Learning What a Binder Needs on an ABC Transporter ATP-Binding Protein

The target is an ATP-binding protein of an ABC transporter from Lactobacillales, possibly just one domain of it. Proteins of this family use ATP to power transport across membranes.

Target sequence: MKKKRYGNLSGGQKRKIDIARALVHNPSLLLLDEPTTGLDPKSRKDLWDVIYRLNKQKKMTVILITHYLEEMTYCDTLDVLVEGKLYYSGDIPTFIEQHAQMNLLLTLKQNESIQNLTNDFQEKRQVRFQEVIYQDISMDDIMVLIAKNQPKQIIESFNVQYATLEAAYLNLLEKIKKEKK

The binder is a single small chain of 70 residues. It settles on a largely greasy part of the target, built from the strand L29 to L32, the strand T61 to I65, and the strand D76 to V82, with helix residues such as I19 and A22 along one side and Y169 along another. Polar groups sit among these, notably R15, S28, D33 and D79.

Starting binder sequence: SREERARRAIRIVAEAARESGIDPADVLYLAPDAPLPARPSDRVETDEQLRSFAMRLSERFGVESIGVLR

This is the structural model for those sequences.
């Protein structure tokens, strides 16, 4: 029965069982190399719930390698290494704060022109049809934009997109690229 | 082949661990192709050992980001 049931499991279910069996040994150091590739979102969360519990209860250190950068948010520190050189080592909230700000998405009312917006921060904006995106902008500057443009009644809606780890990572990579030229 | 890539990855992890003062037997390596078995351990790696390990992994695997959960 048990062997038959294991053989009929999905790849993601087999992965979770294999990992759970290996973790019974209480390793001091767990190296995860692309651990959730091929897992659905719930299976990914379930796996991390187990790893996190063991890390807290058993003093197990986890090192994560992944191309899915949002998975790094389960870790408490991030190392950014480019061509063998360390450019960042520290906590993830600080990394995000240091290397990314927010985006402001404005949706203009139908038939309104971008020319009706104030010129504040125009170097940071990109336009696509009725949408205007101000990239890498602080909350204070967002408030200035809204305060100056809202009385004109040209804005249909706005959305503040908080900084992400991926955005901060890409900003750092671009900064490194410029410094090497 | 997949089997060759798994064997190479296991060697890389073991070598990086040894070079960083970490016993490879204490490391449970979970990869898409094959996990590395580990033994129970009470050892706690130092920040210096973990940083050295991460840098060696980055060099040998060609990865640009490594997360750590202590």
């Amino acid at each position: 029965m048990k062997k038959k049931r294991y053989g009929n499991l999905s790849g993601g279910q087999k992965r979770k069982i294999d990992i759970a069996r290996a973790l019974v040994h209480n390793p001091s150091l767990l190296l995860l190399d692309e651990p959730t590739t091929g897992l659905d979102p719930k299976s990914r969360k379930d796996l991390w719930d187990v790893i996190y519990r063991l890390n807290k209860q058993k003093k197990m250190t986890v090192i994560l390698i992944t191309h899915y950068l949002e998975e790094m948010t389960y870790c408490d520190t991030l190392d950014v290494l480019v061509e063998g050189k360390l450019y960042y080592s520290g906590d993830i909230p600080t990394f995000i704060e240091q290397h990314a700000q927010m985006n402001l998405l404005l949706t203009l009312k139908q038939n309104e022109s971008i020319q009706n917006l104030t010129n504040d921060f125009q170097e940071k904006r990109q336009v696509r049809f009725q949408e205007v995106i101000y990239q890498d902008i602080s909350m204070d500057d967002i408030m200035v934009l809204i305060a100056k443009n809202q009385p004109k009644q040209i804005i249909e809606s706005f959305n503040v997109q908080y900084a992400t780890l991926e955005a901060a990572y890409l900003n750092l990579l671009e900064k490194i690229k410029k410094e090497k030229k | 082949s997949r089997e060759e890539r798994a064997r190479r990855a296991i060697r890389i992890v073991a070598e990086a661990a040894r070079e960083s003062g970490i016993d490879p037997a204490d490391v449970l390596y979970l990869a898409p192709d094959a996990p590395l078995p580990a033994r129970p351990s009470d050892r706690v790696e130092t920040d210096e050992q973990l940083r050295s390990f991460a840098m060696r992994l980055s060099e040998r695997f060609g990865v640009e980001s490594i997360g750590v959960l202590r």

In the starting design, two binder strands line up with target strands through backbone hydrogen bonds: V27 to L30 beside target L29 to D33, and I66 to L69 near target V62, L64 and D76 to D79. A binder helix, L50 to S58, lays nonpolar side chains between them. Both the structures and the binding changes described here are a computational model's predictions, not laboratory observations. Each round changes the current lead, and a mutation is kept only if the result is predicted to bind better.

The first round tries L28E. L28 sits in the binder's first strand, where its side chain rests against target A22, L23, P27 and L30 while its backbone bonds with target L29 and L31. Basically, L28E pushes predicted binding downward, by a plain margin, so the starting design remains the lead. The model finds no position for E28 that it trusts. A likely reason is that a negative charge is poorly suited to such nonpolar neighbors.

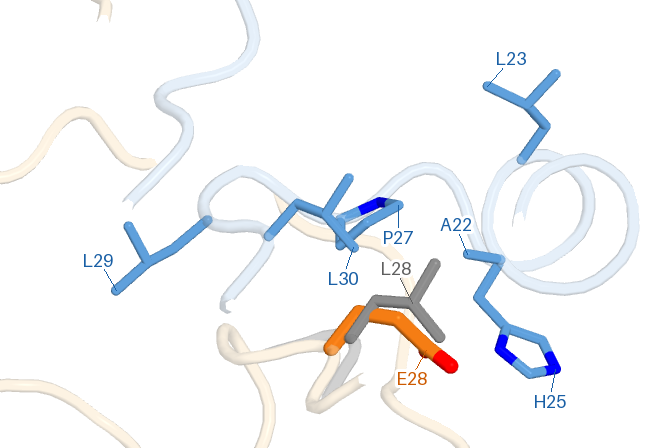
L28E in close-up, with the old side chain gray, the new one orange, and target A22, L23, H25, P27, L29 and L30 blue. These views use one predicted model apiece and draw its polar contacts as dashes; only those that persist from model to model count as bonds in the text.

Next comes V68I, in the binder's second strand. V68 bonds through its backbone with target D76 and T77. In terms of predicted binding, V68I is an improvement over the running best, and a plain one, so it becomes the current lead. I68 keeps the same backbone bonds, while binder F61 newly rests against target I65. The slightly larger nonpolar side chain probably helps fill space on this side of the interface.

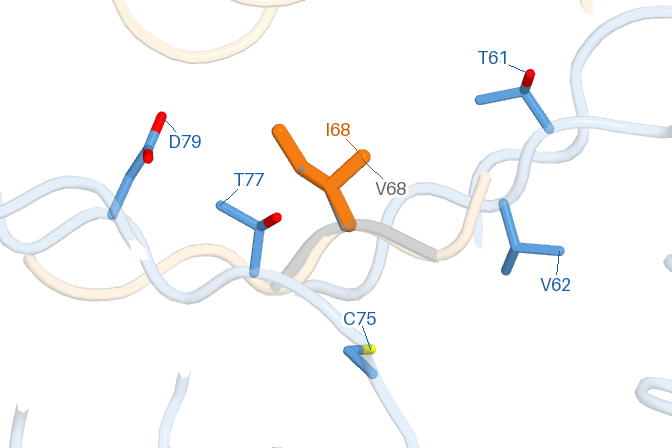
V68I in close-up, with target T61, V62, C75, T77 and D79.

The following round makes the mutation P40R, in a binder loop where P40 only grazes target H25 and N26. So here's the deal with the P40R variant: it is predicted to bind the target about the same, and the lead is unchanged. R40 grazes the same two residues, and binder P32 picks up a contact with target E34. A side chain that hardly meets the target probably has little to lose or gain.

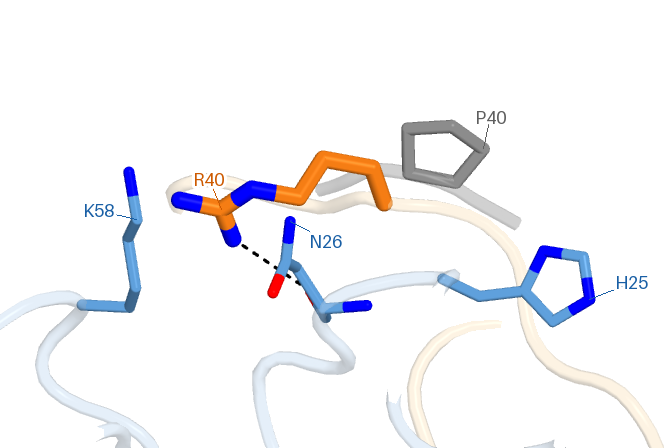
P40R in close-up, with target H25, N26 and K58.

Now L28F/P32D. L28 lies against target A22, P27 and L30, and P32, in the loop after that strand, lies against target D33. In comparison to the running best, the binder carrying L28F/P32D shows no real change in predicted affinity, so it is not carried forward. F28 keeps L28's contacts and adds target D18 and H25, and D32 forms a salt bridge with target R15. Against that, binder I22 and L50 both lose target L29. These gains and losses may roughly cancel.

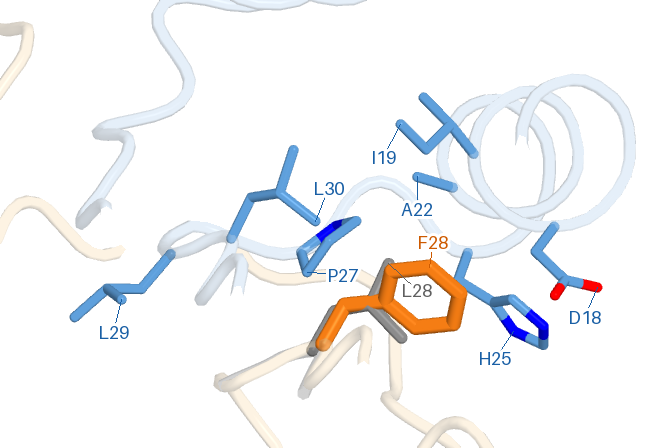
L28F in close-up, with target D18, I19, A22, H25, P27, L29 and L30.

The next round pairs L30M/I68N, one mutation in each binder strand. L30 packs against target I19, L30 and L32 and bonds through its backbone with target L31 and D33; I68 has its backbone bonds with target D76 and T77. L30M/I68N against the target: unfavorable, with a large predicted loss, and the lead stands. M30 reaches target D18, I19 and L32 but loses the backbone bond with D33. N68 adds hydrogen bonds to target T77 and D79, yet binder F61 loses I65. Polar N68 probably suits this spot less than isoleucine, but the pair can't be separated.

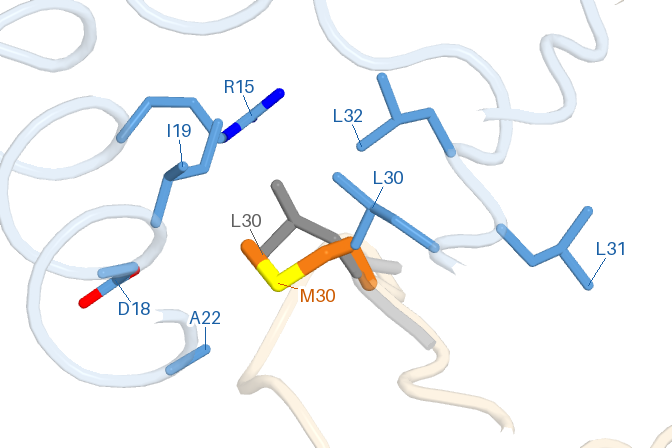
L30M in close-up, with target R15, D18, I19, A22, L30, L31 and L32.

V27W is next. V27 opens the binder's first strand and rests on target L29. The model expects V27W to make binding much weaker, and the current lead is kept. It can't place W27 with any confidence, so there are no new contacts to read. Tryptophan is far larger than valine, and the site may simply lack room for it.

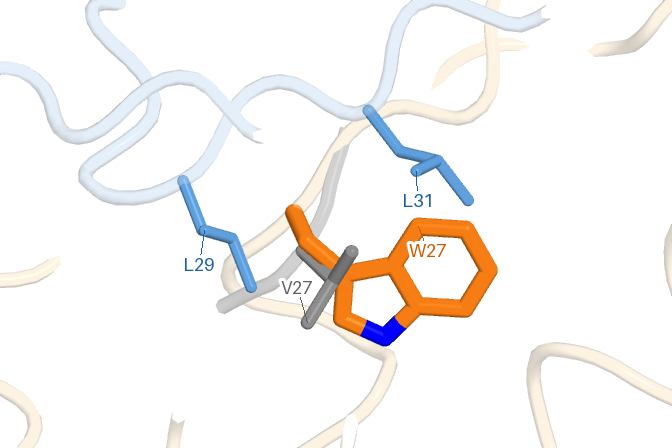
V27W in close-up, with target L29 and L31.

Then A31T, at the end of the first strand, where A31 uses its backbone to hydrogen bond with target R15. Basically, A31T pushes predicted binding nowhere, and the lead carries on as before. T31 loses that bond and only brushes target D33, while binder P32 lets go of D33. Contacts at this edge of the interface seem to count for little.

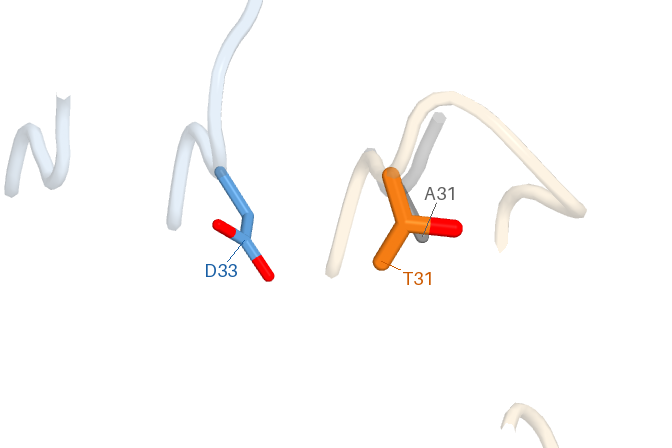
A31T in close-up, with target D33.

The next round returns to the first strand with L28K. L28 still touches target A22, P27 and L30 and bonds through its backbone with L29 and L31. In terms of predicted binding, L28K is a large step backward from the running best, so L28 stays. Yet K28 is modelled with every one of those contacts intact. The contact list therefore doesn't explain the loss; the likeliest reason is the cost of holding a positive charge among nonpolar side chains.

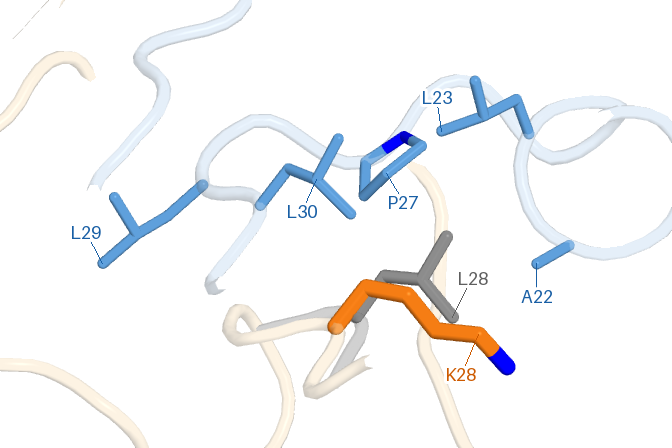
L28K in close-up, with target A22, L23, P27, L29 and L30.

E45D/E64Q changes two binder loops. E45 hydrogen bonds to target S28 and lies against L29; E64 bonds with target L81 through its backbone and also hydrogen bonds to Y169. So here's the deal with the E45D/E64Q variant: it is predicted to bind the target far worse, and it is dropped. D45, which is shorter, loses S28 and only skims L29. Q64 keeps both of its bonds but no longer carries a charge. Neither change clearly accounts for so large a drop, and the round can't say which mutation is to blame.

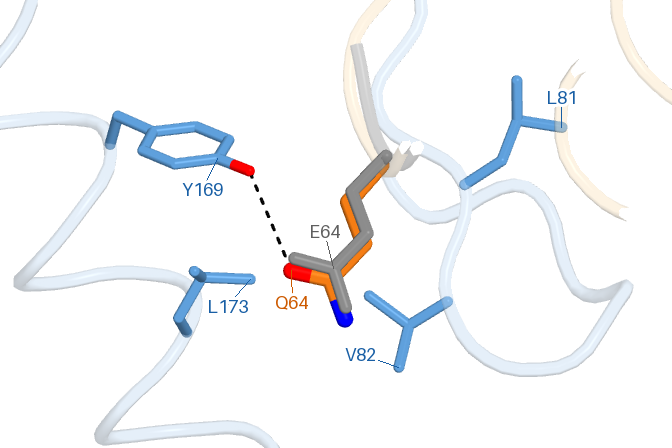
E64Q in close-up, with target L81, V82, Y169 and L173.

R51K follows, on the binder's second helix. R51 forms a salt bridge with target D79 and a hydrogen bond to S89. In comparison to the running best, the binder carrying R51K shows no real change in predicted affinity, so R51 remains in the lead. K51 keeps the bond to S89 but gives up the salt bridge. That bridge probably adds little here.

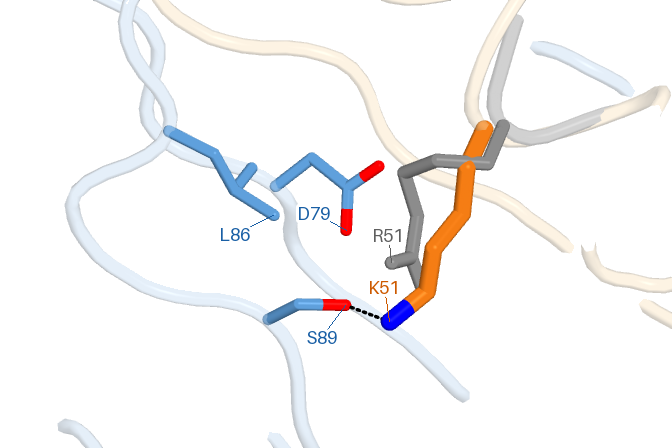
R51K in close-up, with target D79, L86 and S89.

The next mutation is V27A, at the valine that rests on target L29. V27A against the target: unfavorable, with a large predicted loss, and V27 is retained. Again the model has no trustworthy position for the new residue. Alanine is smaller than valine and offers less nonpolar surface, which may leave L29 poorly covered.

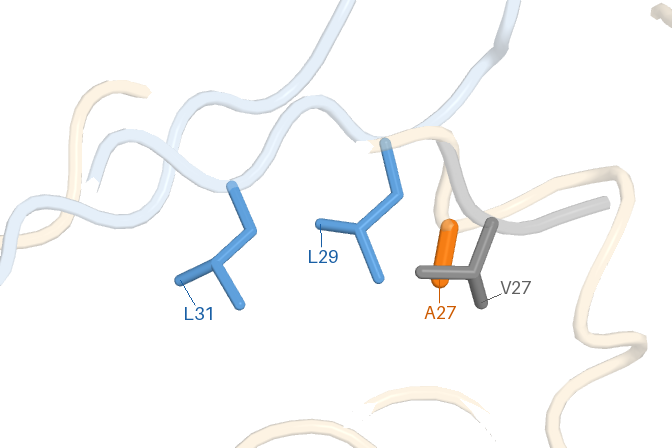
V27A in close-up, with target L29 and L31.

I22T/L28F comes next. I22, in the loop before the first strand, packs against target L29, and L28 keeps its place against A22, P27 and L30. The model expects I22T/L28F to make binding much weaker, so neither mutation is adopted. Neither T22 nor F28 gets a dependable position. Since F28 is tolerated alongside D32 in an earlier round, suspicion leans toward T22, whose polar side chain is a poorer match for a leucine, but no round tests it alone.

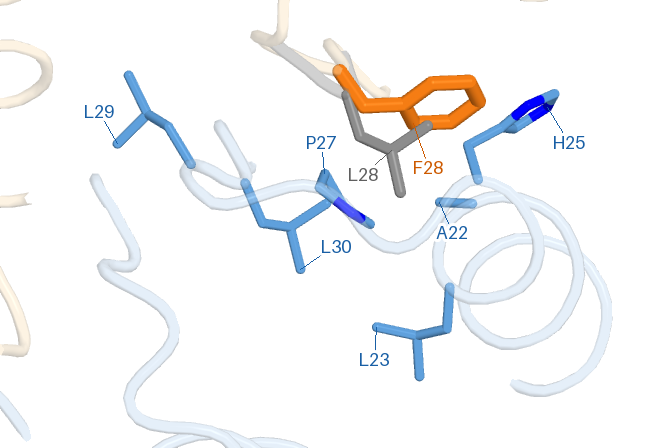
L28F, here made together with I22T, in close-up with target A22, L23, H25, P27, L29 and L30.

Another pair follows, A38Q/E64R. A38 only grazes target H25 and P27, while E64 has its backbone bonds with L81 and its hydrogen bond to Y169. Basically, A38Q/E64R pushes predicted binding downward, and by a lot, leaving the lead as it was. Q38 gains a firmer contact with H25. R64 keeps the backbone bonds but loses the one to Y169, and binder F61 loses I65. Reversing the charge at position 64 is a plausible cause, though the two mutations arrive together.

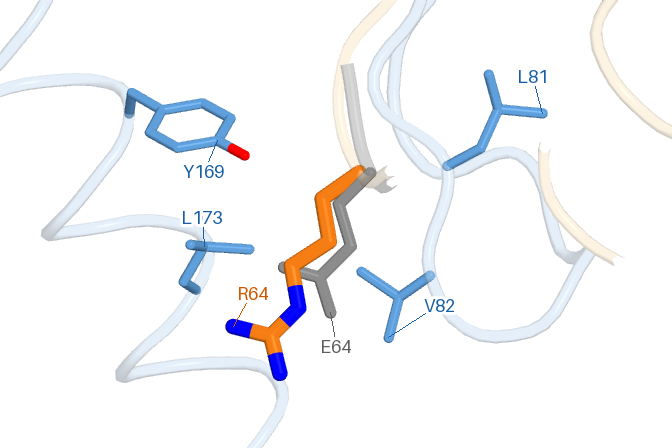
E64R, here made together with A38Q, in close-up with target L81, V82, Y169 and L173.

E45Y/S65L is the next round. E45 bonds to target S28 and touches L29; S65, at the start of the second strand, touches Y169. In terms of predicted binding, E45Y/S65L is an improvement over the running best, again a plain one, and both mutations join the lead. L65 now meets target L69, L78, V80 and Y169. Y45 merely brushes S28, but binder S41 takes up a hydrogen bond there. Binder R70 loses its contacts with T61. The broader nonpolar contact of L65 is the likeliest source of the gain, though Y45's share is unknown.

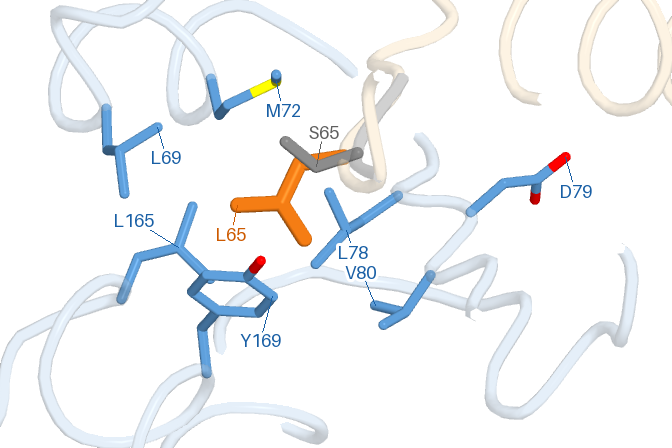
S65L in close-up, with target L69, M72, L78, D79, V80, L165 and Y169.

Now M55E, on the second helix, where M55 packs against target L81. So here's the deal with the M55E variant: it is predicted to bind the target worse, by a plain margin, and M55 stays. E55 still touches L81, while binder L50 loses L29. A charged side chain is probably a poor partner for a leucine, even when the contact survives.

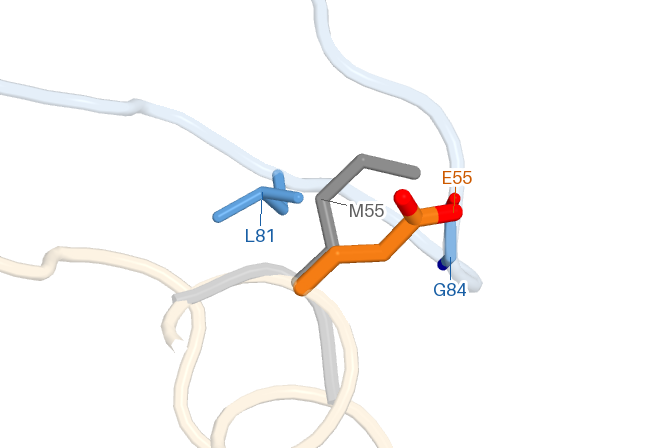
M55E in close-up, with target L81 and G84.

Y29F/E64R touches both ends of the interface. Y29 packs against target L31 and D33 and hydrogen bonds to D33; E64 packs on L81 and Y169 and bonds to both. In comparison to the running best, the binder carrying Y29F/E64R shows a large loss of predicted affinity, and the lead holds. F29 keeps its packing but not the bond to D33. R64 keeps its backbone bonds with L81 and its contact with Y169, but not the hydrogen bond to Y169. Binder L65 also loses L78 and V80. Lost polar bonds at both positions may contribute, in unknown shares.

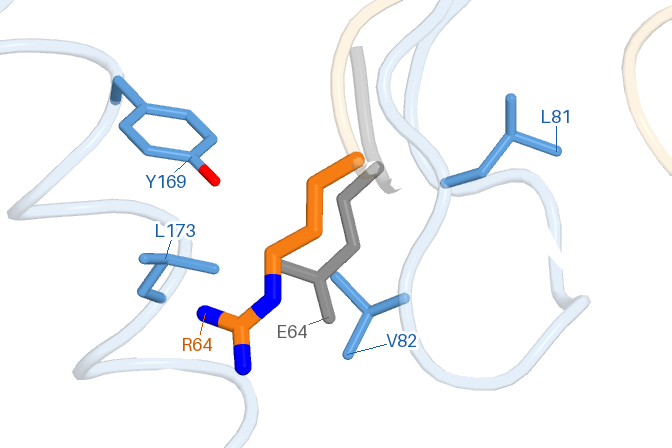
E64R, here made together with Y29F, in close-up with target L81, V82, Y169 and L173.

The next pair is Y29S/R70Q. Y29 has the same contacts with target L31 and D33, and R70, at the binder's end, uses its backbone to bond with N55 and D76. Y29S/R70Q against the target: unfavorable, with a large predicted loss, so neither is kept. S29 touches only L31, and Q70 keeps N55 but loses D76. Serine is much smaller than tyrosine and probably can't cover the same surface, though R70Q may share the blame.

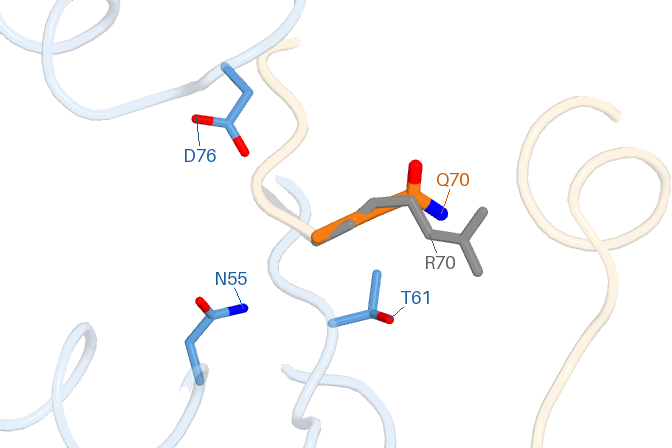
R70Q in close-up, with target N55, T61 and D76.

A31S revisits the end of the first strand, where A31 in the current lead has no steady contact with the target. The model expects A31S to make binding no different, and A31 is left in place. S31 gains a backbone hydrogen bond to target R15 and touches D33, while binder R70 loses its backbone bond to D76. As with threonine here, changed contacts at this edge seem to carry little weight.

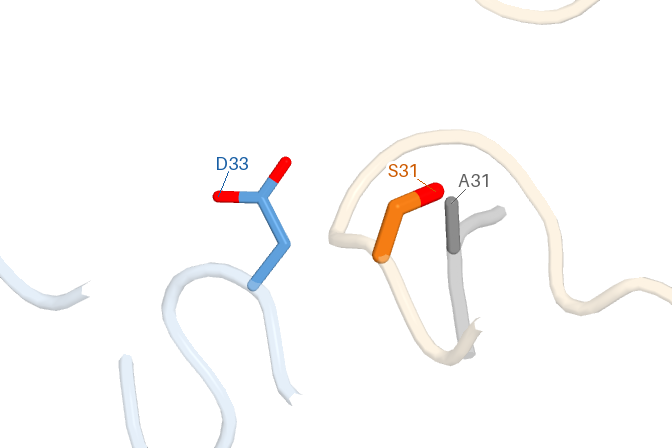
A31S in close-up, with target D33.

The best design overall is therefore the starting binder with V68I, E45Y and S65L, and it is predicted to bind far better than the start.

Final binder sequence: SREERARRAIRIVAEAARESGIDPADVLYLAPDAPLPARPSDRVYTDEQLRSFAMRLSERFGVELIGILR

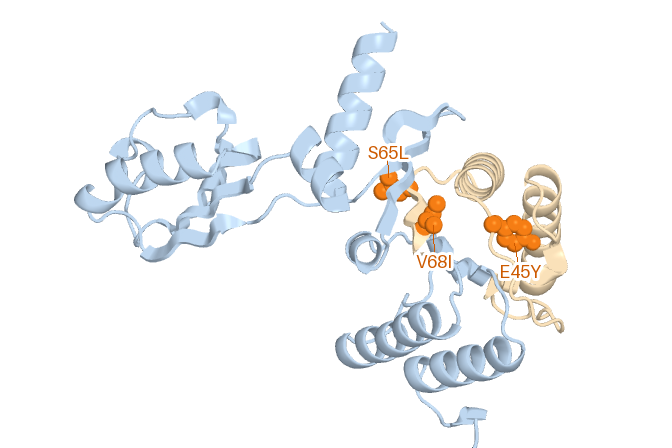
The whole final complex, with the target pale blue, the binder pale orange, and the side chains that differ from the start shown as orange spheres.

What do the predictions favor on this target? Above all, nonpolar side chains of the right size against its leucine-rich strands. Position 28 wants an uncharged, greasy residue: both glutamate and lysine lose there, while phenylalanine holds level in one pair and fails in another. Position 27 appears to want valine itself, since both a much larger and a smaller residue cost a great deal. Position 55 favors methionine over glutamate. On the second strand, isoleucine at 68 helps on its own, and leucine at 65 probably helps by reaching L69, L78, V80 and Y169, although it is only tested with E45Y.

A few polar groups also look worth keeping. Every variant that replaces E64, facing L81 and Y169, is far worse, and so is every variant that replaces Y29, facing L31 and D33. Each of those changes comes with a second mutation, so this is a strong hint and not proof. The same caution covers I22 and L30, each changed only once and in company.

Other places are forgiving. Positions 31 and 40 accept the changes tried with little predicted effect, and lysine can stand in for arginine at 51. The main things to avoid are charges facing the target's leucines, a wrong-sized residue at 27, and trust in contact counts alone: K28 keeps all its contacts and is still predicted to bind far worse.